User: What is the target, and where does the binder sit?

Expert: It is a putative PTS system IIABC component from Corynebacterium, possibly just one domain. A 93-residue minibinder lays its first and fifth helices across a largely hydrophobic patch with charged edges. Every structure and binding outcome here comes from computational prediction, not measurement.

User: Here is the target: MTIPLSVRSPLSGTVVNLTQVPDPIFAMGTVGAGVAVIPDPGVEVVHITSPVDGLITRIMPHLFVVQPRSDVSLLVHLGVDTARLRGQGFDAKLSENSAVKQGQVVCSYAPKEIGRMGFDPIVMVVAMQHPQQLLEDVMIAGEPCEQGDRLYSL

And the starting binder, our first reference: MRRRRRARAFIALLEIFSYHWRRNRRNRFDRRALRAIRAAFEAFLDSEELRRDPGLRAAFREFRERVIDSGDSDWIDLLLELLDFKDVLRRLA

Predicted structure:
């Protein structure tokens, strides 16, 4: 029996069900199970932190994947369709194969700027290839969260 | 009508991947999973919905050829391709 893995919020905001994300790839559970966080209004730059201790196995300006265990990969995806911005509004602070600790800044982004360009700045925090039913202690949708708060456990 | 058809087609694609992903809990598809996905794609490409829209059908065929037929089985790369393909579909005239 392994110790439960707490997945901590990369940012402060409002938690919503993944099904509420305006992107069927996330909303239908195609990627996996998780929640999304609507960033607090009025913040120009958000410093996104790693939700777990682990290894960054993929990183781009608008997303990263951190692997805390050999059988778990967590995707943090910043905004909807934001690959189209080609890095505009994002600043990756680390590179692939970086070891990170929970709470360490991985990247930053500008949700208001992204919103002004017509993109939804919502952040998805997804345990890849996991069914929603395996998540424990899932934060209630509609509730505010602070950066570092537990969103769910694996 | 055209937007509705595109949305339904993309949903069907997501259902194919979701079904096979949940049965294959690896970062990489194995050859059996890729074969099954490809077979589902062939049936999907021949659906009445896609036969009615040659441009949409061509876009889905190109996606399968590029992503499935290439032999690339890395799930992260496939996810990135799905995200990009959504944008490609948005641009169809």
């Amino acid at each position: 029996m392994t110790i439960p893995l707490s997945v901590r919020s990369p940012l402060s905001g409002t938690v919503v069900n993944l099904t509420q994300v305006p992107d069927p790839i996330f909303a239908m559970g195609t990627v996996g199970a998780g929640v999304a966080v609507i960033p607090d209004p009025g913040v120009e730059v958000v410093h996104i932190t790693s939700p777990v201790d682990g290894l960054i196995t993929r990183i781009m300006p608008h997303l990263f994947v951190v692997q805390p265990r050999s059988d778990v990969s967590l995707l943090v995806h910043l905004g909807v369709d934001t690959a189209r911005l080609r890095g505009q509004g994002f600043d990756a602070k680390l590179s692939e194969n970086s070891a990170v600790k929970q709470g360490q800044v991985v990247c930053s982004y500008a949700p208001k700027e992204i919103g002004r360009m017509g993109f939804d700045p919502i952040v998805m925090v997804v345990a890849m290839q996991h069914p929603q039913q395996l998540l424990e202690d899932v934060m209630i949708a509609g509730e505010p969260c602070e950066q570092g708060d537990r969103l769910y456990s694996l | 009508m055209r937007r509705r058809r595109r949305a339904r087609a993309f949903i069907a694609l997501l259902e194919i991947f979701s079904y096979h992903w949940r049965r294959n809990r690896r970062n990489r598809f194995d050859r059996r999973a890729l074969r099954a996905i490809r077979a589902a794609f062939e049936a999907f490409l021949d659906s009445e919905e896609l036969r009615r829209d040659p441009g949409l059908r061509a876009a889905f065929r190109e996606f399968r050829e590029r992503v499935i037929d290439s032999g690339d089985s890395d799930w992260i790369d496939l996810l990135l391709e799905l995200l990009d393909f959504k944008d490609v579909l948005r641009r169809l005239a």

Binder L82, in helix 5, grazes target I25. What's L82I likely to do to binding?

Expert: Likely diminish it. Isoleucine grazes I25 just as leucine does, so the contacts don't explain the decline.

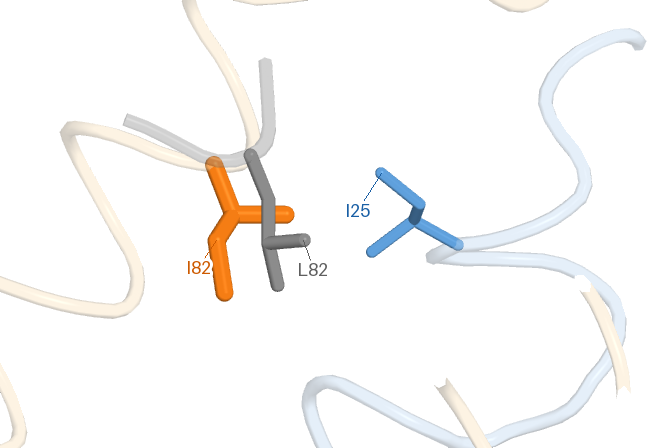
L82I beside target I25, with the old side chain gray, the new one orange and target residues blue. Each close-up shows one of several predicted models, with close polar atoms joined by dashes; only those that persist from model to model count as bonds in the text.

User: In helix 1, I11 touches target P24 and M28, L14 touches both plus I25, and S18 hydrogen-bonds to target T30. Should a candidate with I11V, L14K and S18K bind worse than the reference?

Expert: Yes, far worse, by prediction, with no reliable placement on the target. Lysine at 14 would put charge against a hydrophobic surface, a plausible cause, though no mutation is isolated.

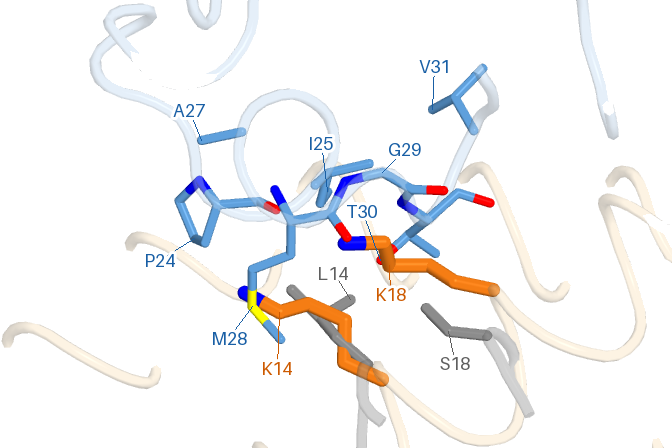
L14K and S18K laid onto the earlier design's pose, near target P24, I25, M28 and T30.

User: F10 and L14 both meet target P24 and I25, while I76, in helix 5, meets target R58 and M128. How would F10W, L14F and I76Q change the interaction?

Expert: They would be expected to weaken it greatly, and the binder finds no dependable position. Bigger rings may crowd helix 1, and glutamine may suit M128 poorly.

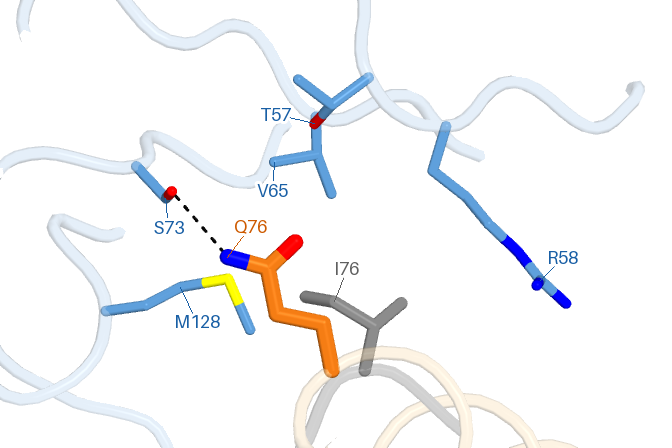
I76Q with target R58, V65, S73 and M128.

User: L83, in helix 5, rests against target I25 and F26. Would L83I be worth keeping?

Expert: Yes, predicted binding improves, and this becomes the reference. I83 keeps I25 but loses F26. Its branched shape may fit better, though the contacts alone don't account for the gain.

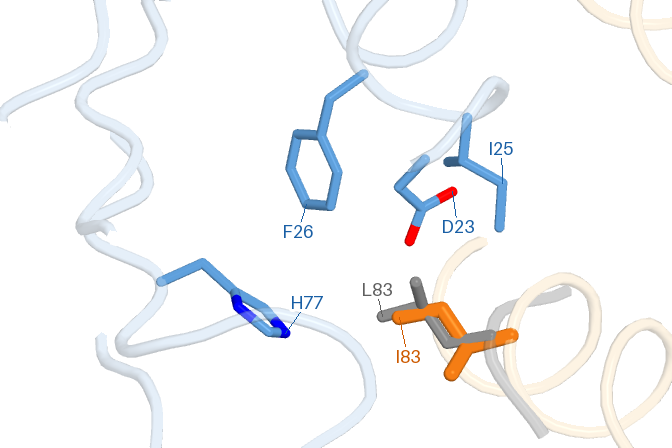
L83I with target D23, I25, F26 and H77.

User: S18 hydrogen-bonds to target T30, L79 touches target V31, and R91 has no lasting contact. What are S18N, L79I and R91Q likely to do?

Expert: Likely enhance binding, so all three carry forward. N18 keeps the T30 bond and adds one to target M28's backbone. I79 touches target T30 and M128 as well as V31, and Q91 brushes target R84. The amide's longer reach and the broader packing may both help, but the credit is shared.

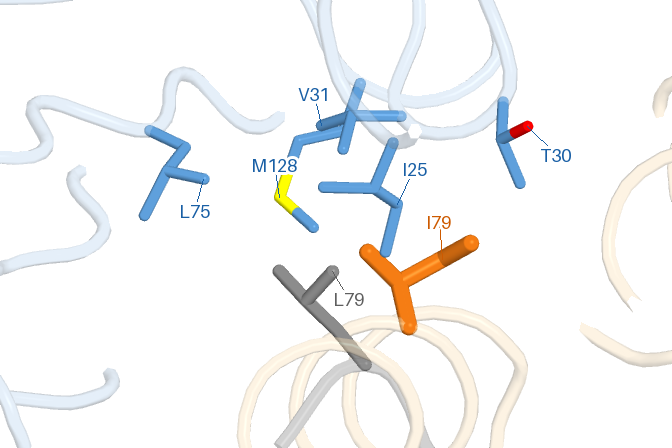
L79I with target I25, T30, V31 and M128.

User: M1 makes no stable contact. L14 now covers target P24, I25, M28 and T30, and D87 lies against target R84, near the like-charged D81. Should M1F, L14A and D87I bind worse than the reference?

Expert: Yes, they are predicted to. F1 stays off the interface, and I87 meets target D81 and R84. A14 retains only M28, and binder N18 loses its hydrogen bonds, suggesting that alanine leaves helix 1 poorly seated.

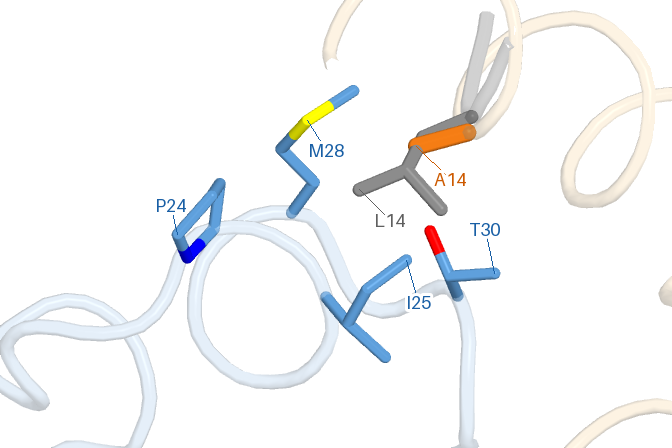
L14A with target P24, I25, M28 and T30.

User: A7 has no regular contact, I11 touches target P24 and M28, and D87 still sits by target D81 and R84. How would A7R, I11R and D87I change the interaction?

Expert: They would strengthen it in the model, making this the reference. R7 makes no lasting contact, while R11 keeps P24 and M28, probably through its hydrocarbon stem. I87 lies against D81 and R84, plausibly relieving repulsion between the aspartates, although its contribution isn't isolated.

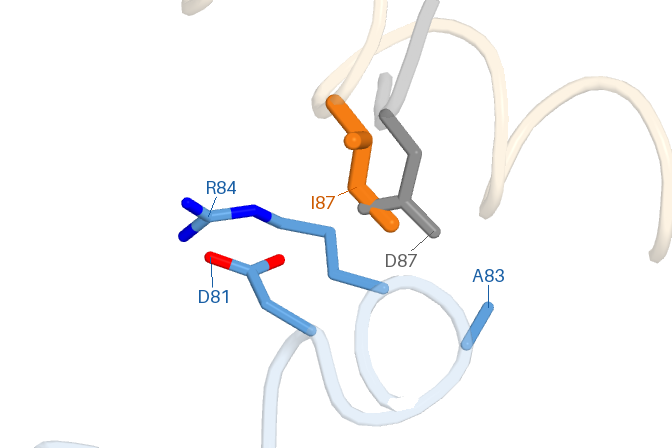
D87I with target D81, A83 and R84.

User: G55, in helix 4, is off the interface. I79 touches target V31 and M128, and L80 touches target R58 and L63. Would G55R, I79L and L80W be worth keeping?

Expert: No, predicted binding declines sharply. R55 stays off the interface, and L79 trades M128 for target T30. W80 adds target V65 and M128, but binder D77 loses its salt bridge to R58, perhaps disturbed by the bulky ring.

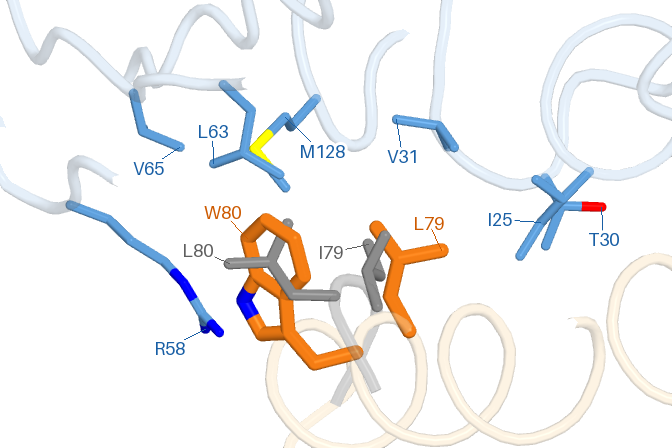
L80W and I79L with target T30, V31, R58, L63, V65 and M128.

User: F10 sits against target P24. What's F10K likely to do?

Expert: Likely diminish binding a great deal. Lysine only skims P24, binder R11 loses target P24 and M28, and N18 loses its bond to M28's backbone. The ring stacked on proline seems to steady this whole stretch of helix.

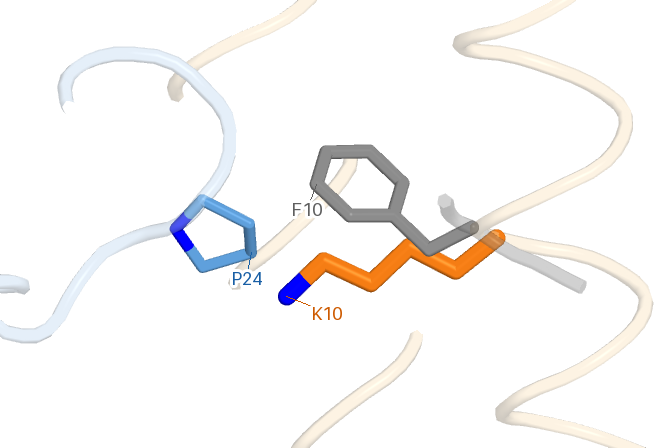
F10K beside target P24.

User: I79 meets target V31 and M128, L80 meets target R58 and L63, and R90 forms a salt bridge with target D81. Should I79L, L80W and R90D bind worse than the reference?

Expert: Yes, much worse, the prediction says. D90 sets one negative charge near another, which probably repels. L79 again loses M128, and W80's wider contact again accompanies loss of the bridge from binder D77 to target R58.

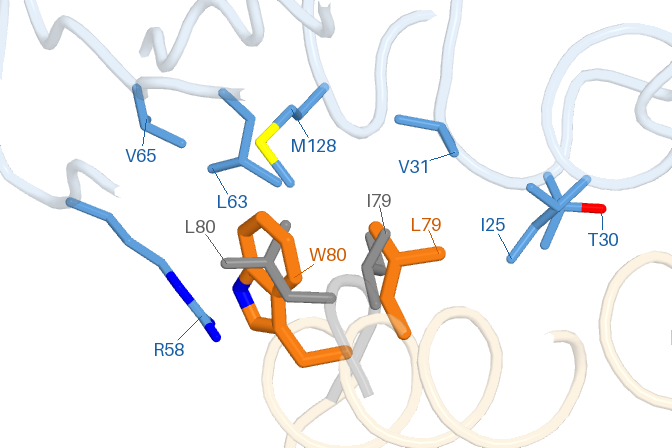
L80W and I79L with target I25, V31, R58, L63, V65 and M128.

User: How would L80W alone, replacing the leucine against target R58 and L63, change the interaction?

Expert: It would be expected to weaken it. Tryptophan also reaches target V65, L75 and M128, but binder D77 loses R58 and binder W75 loses M128. The ring apparently gains contact at its neighbors' expense. The decline is milder than in the two combinations, so their other mutations probably add harm.

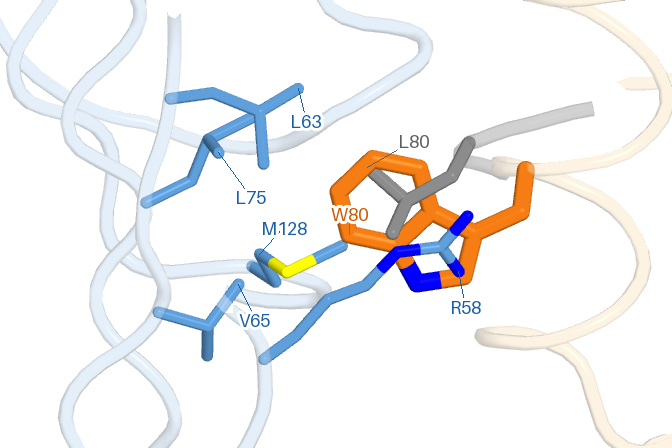
L80W with target R58, L63, V65, L75 and M128.

User: L14 spans target P24, I25, M28 and T30, G55 touches none of the target, and D77 pairs with target R58. Would L14A, G55R and D77T be worth keeping?

Expert: No, modelled binding falls steeply. A14 holds only M28, N18's hydrogen bonds disappear, and R55 makes no steady contact. T77 replaces the salt bridge with a hydrogen bond. Either the lost packing or the lost charge could be responsible.

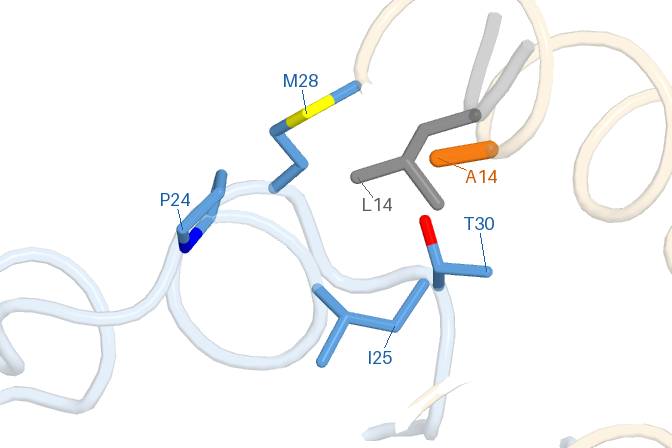
L14A among target P24, I25, M28 and T30.

User: What's L14A by itself, shortening that same side chain, likely to do?

Expert: Likely diminish binding severely. Again only target M28 remains in reach, binder R11 loses target P24, and N18 loses its hydrogen bonds. Leucine appears to both fill this surface and position its neighbors. This mutation suffices for a large predicted loss, so D77T's cost remains unknown.

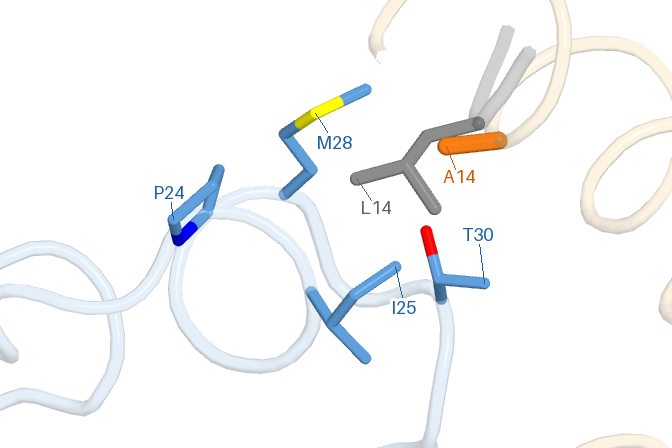
L14A alone, with target P24, I25, M28 and T30.

User: K86, in helix 5, touches target P24 and forms salt bridges with target D23 and D81. Should K86A bind worse than the reference?

Expert: Yes, it is predicted to. Alanine merely brushes D23. Binder R90 picks up a bridge to D23, but that apparently cannot replace a lysine reaching both acids.

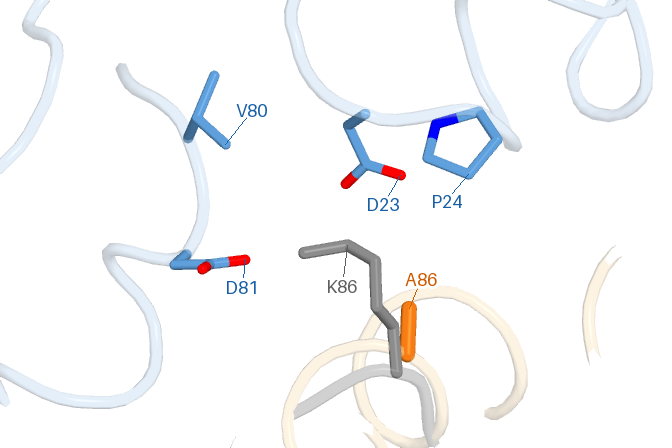
K86A with target D23, P24, V80 and D81.

User: F10 contacts target P24, R23 has no steady partner, and L80 contacts target R58 and L63. How would F10K, R23K and L80W change the interaction?

Expert: They would weaken it greatly in the prediction, which yields no trustworthy arrangement. F10K and L80W are each unfavorable alone and probably explain this; R23K's effect is unknown.

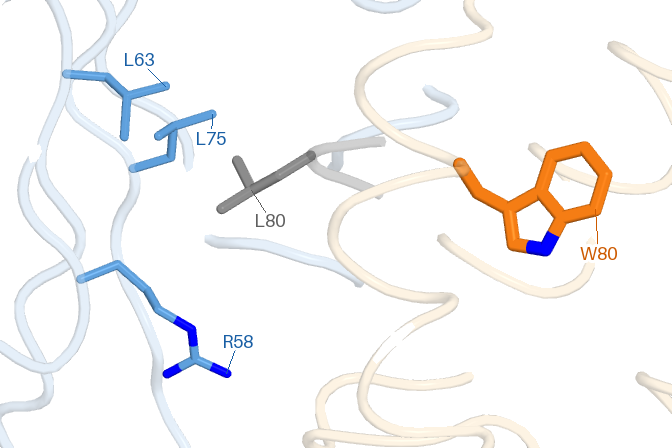
L80W laid onto the earlier design's pose, near target R58, L63 and L75.

User: Which design comes out best?

Expert: The one carrying A7R, I11R, S18N, L79I, L83I, D87I and R91Q. It is predicted to bind far better than the start, with a confidently modelled interface.

Its sequence is: MRRRRRRRAFRALLEIFNYHWRRNRRNRFDRRALRAIRAAFEAFLDSEELRRDPGLRAAFREFRERVIDSGDSDWIDLILELIDFKIVLRQLA

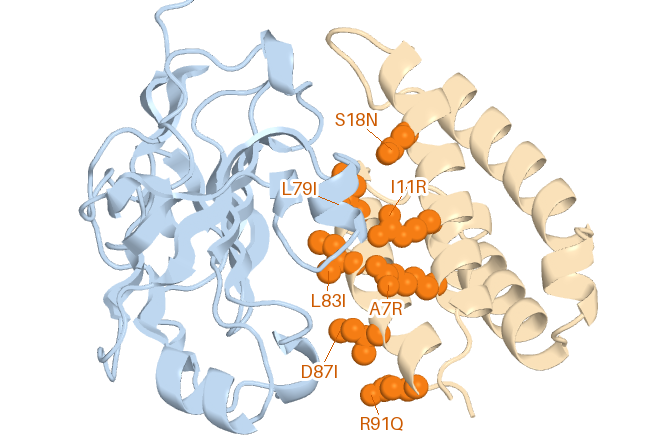
The final complex, target pale blue and binder pale orange, with side chains that differ from the start as orange spheres.

User: What does this target want from a binder?

Expert: On helix 1, the predictions favor phenylalanine at 10 against target P24, and leucine at 14 across target P24, I25, M28 and T30. Asparagine at 18 supplies hydrogen bonds beside them, though it is never tested alone.

On helix 5, they favor medium-sized hydrophobic side chains: I76 and I79 against target M128, L80 against target L63, and L82 and I83 against target I25. At the edges, the best design pairs binder D74 and D77 with target R58, K86 with target D23 and D81, and R90 with D81, leaving 87 uncharged.

They disfavor lysine at 10, alanine at 14 or 86, tryptophan at 80 and isoleucine at 82, and, less certainly, acids near target D81. Extra contact from a larger side chain can cost more than it gains when neighboring interactions are lost.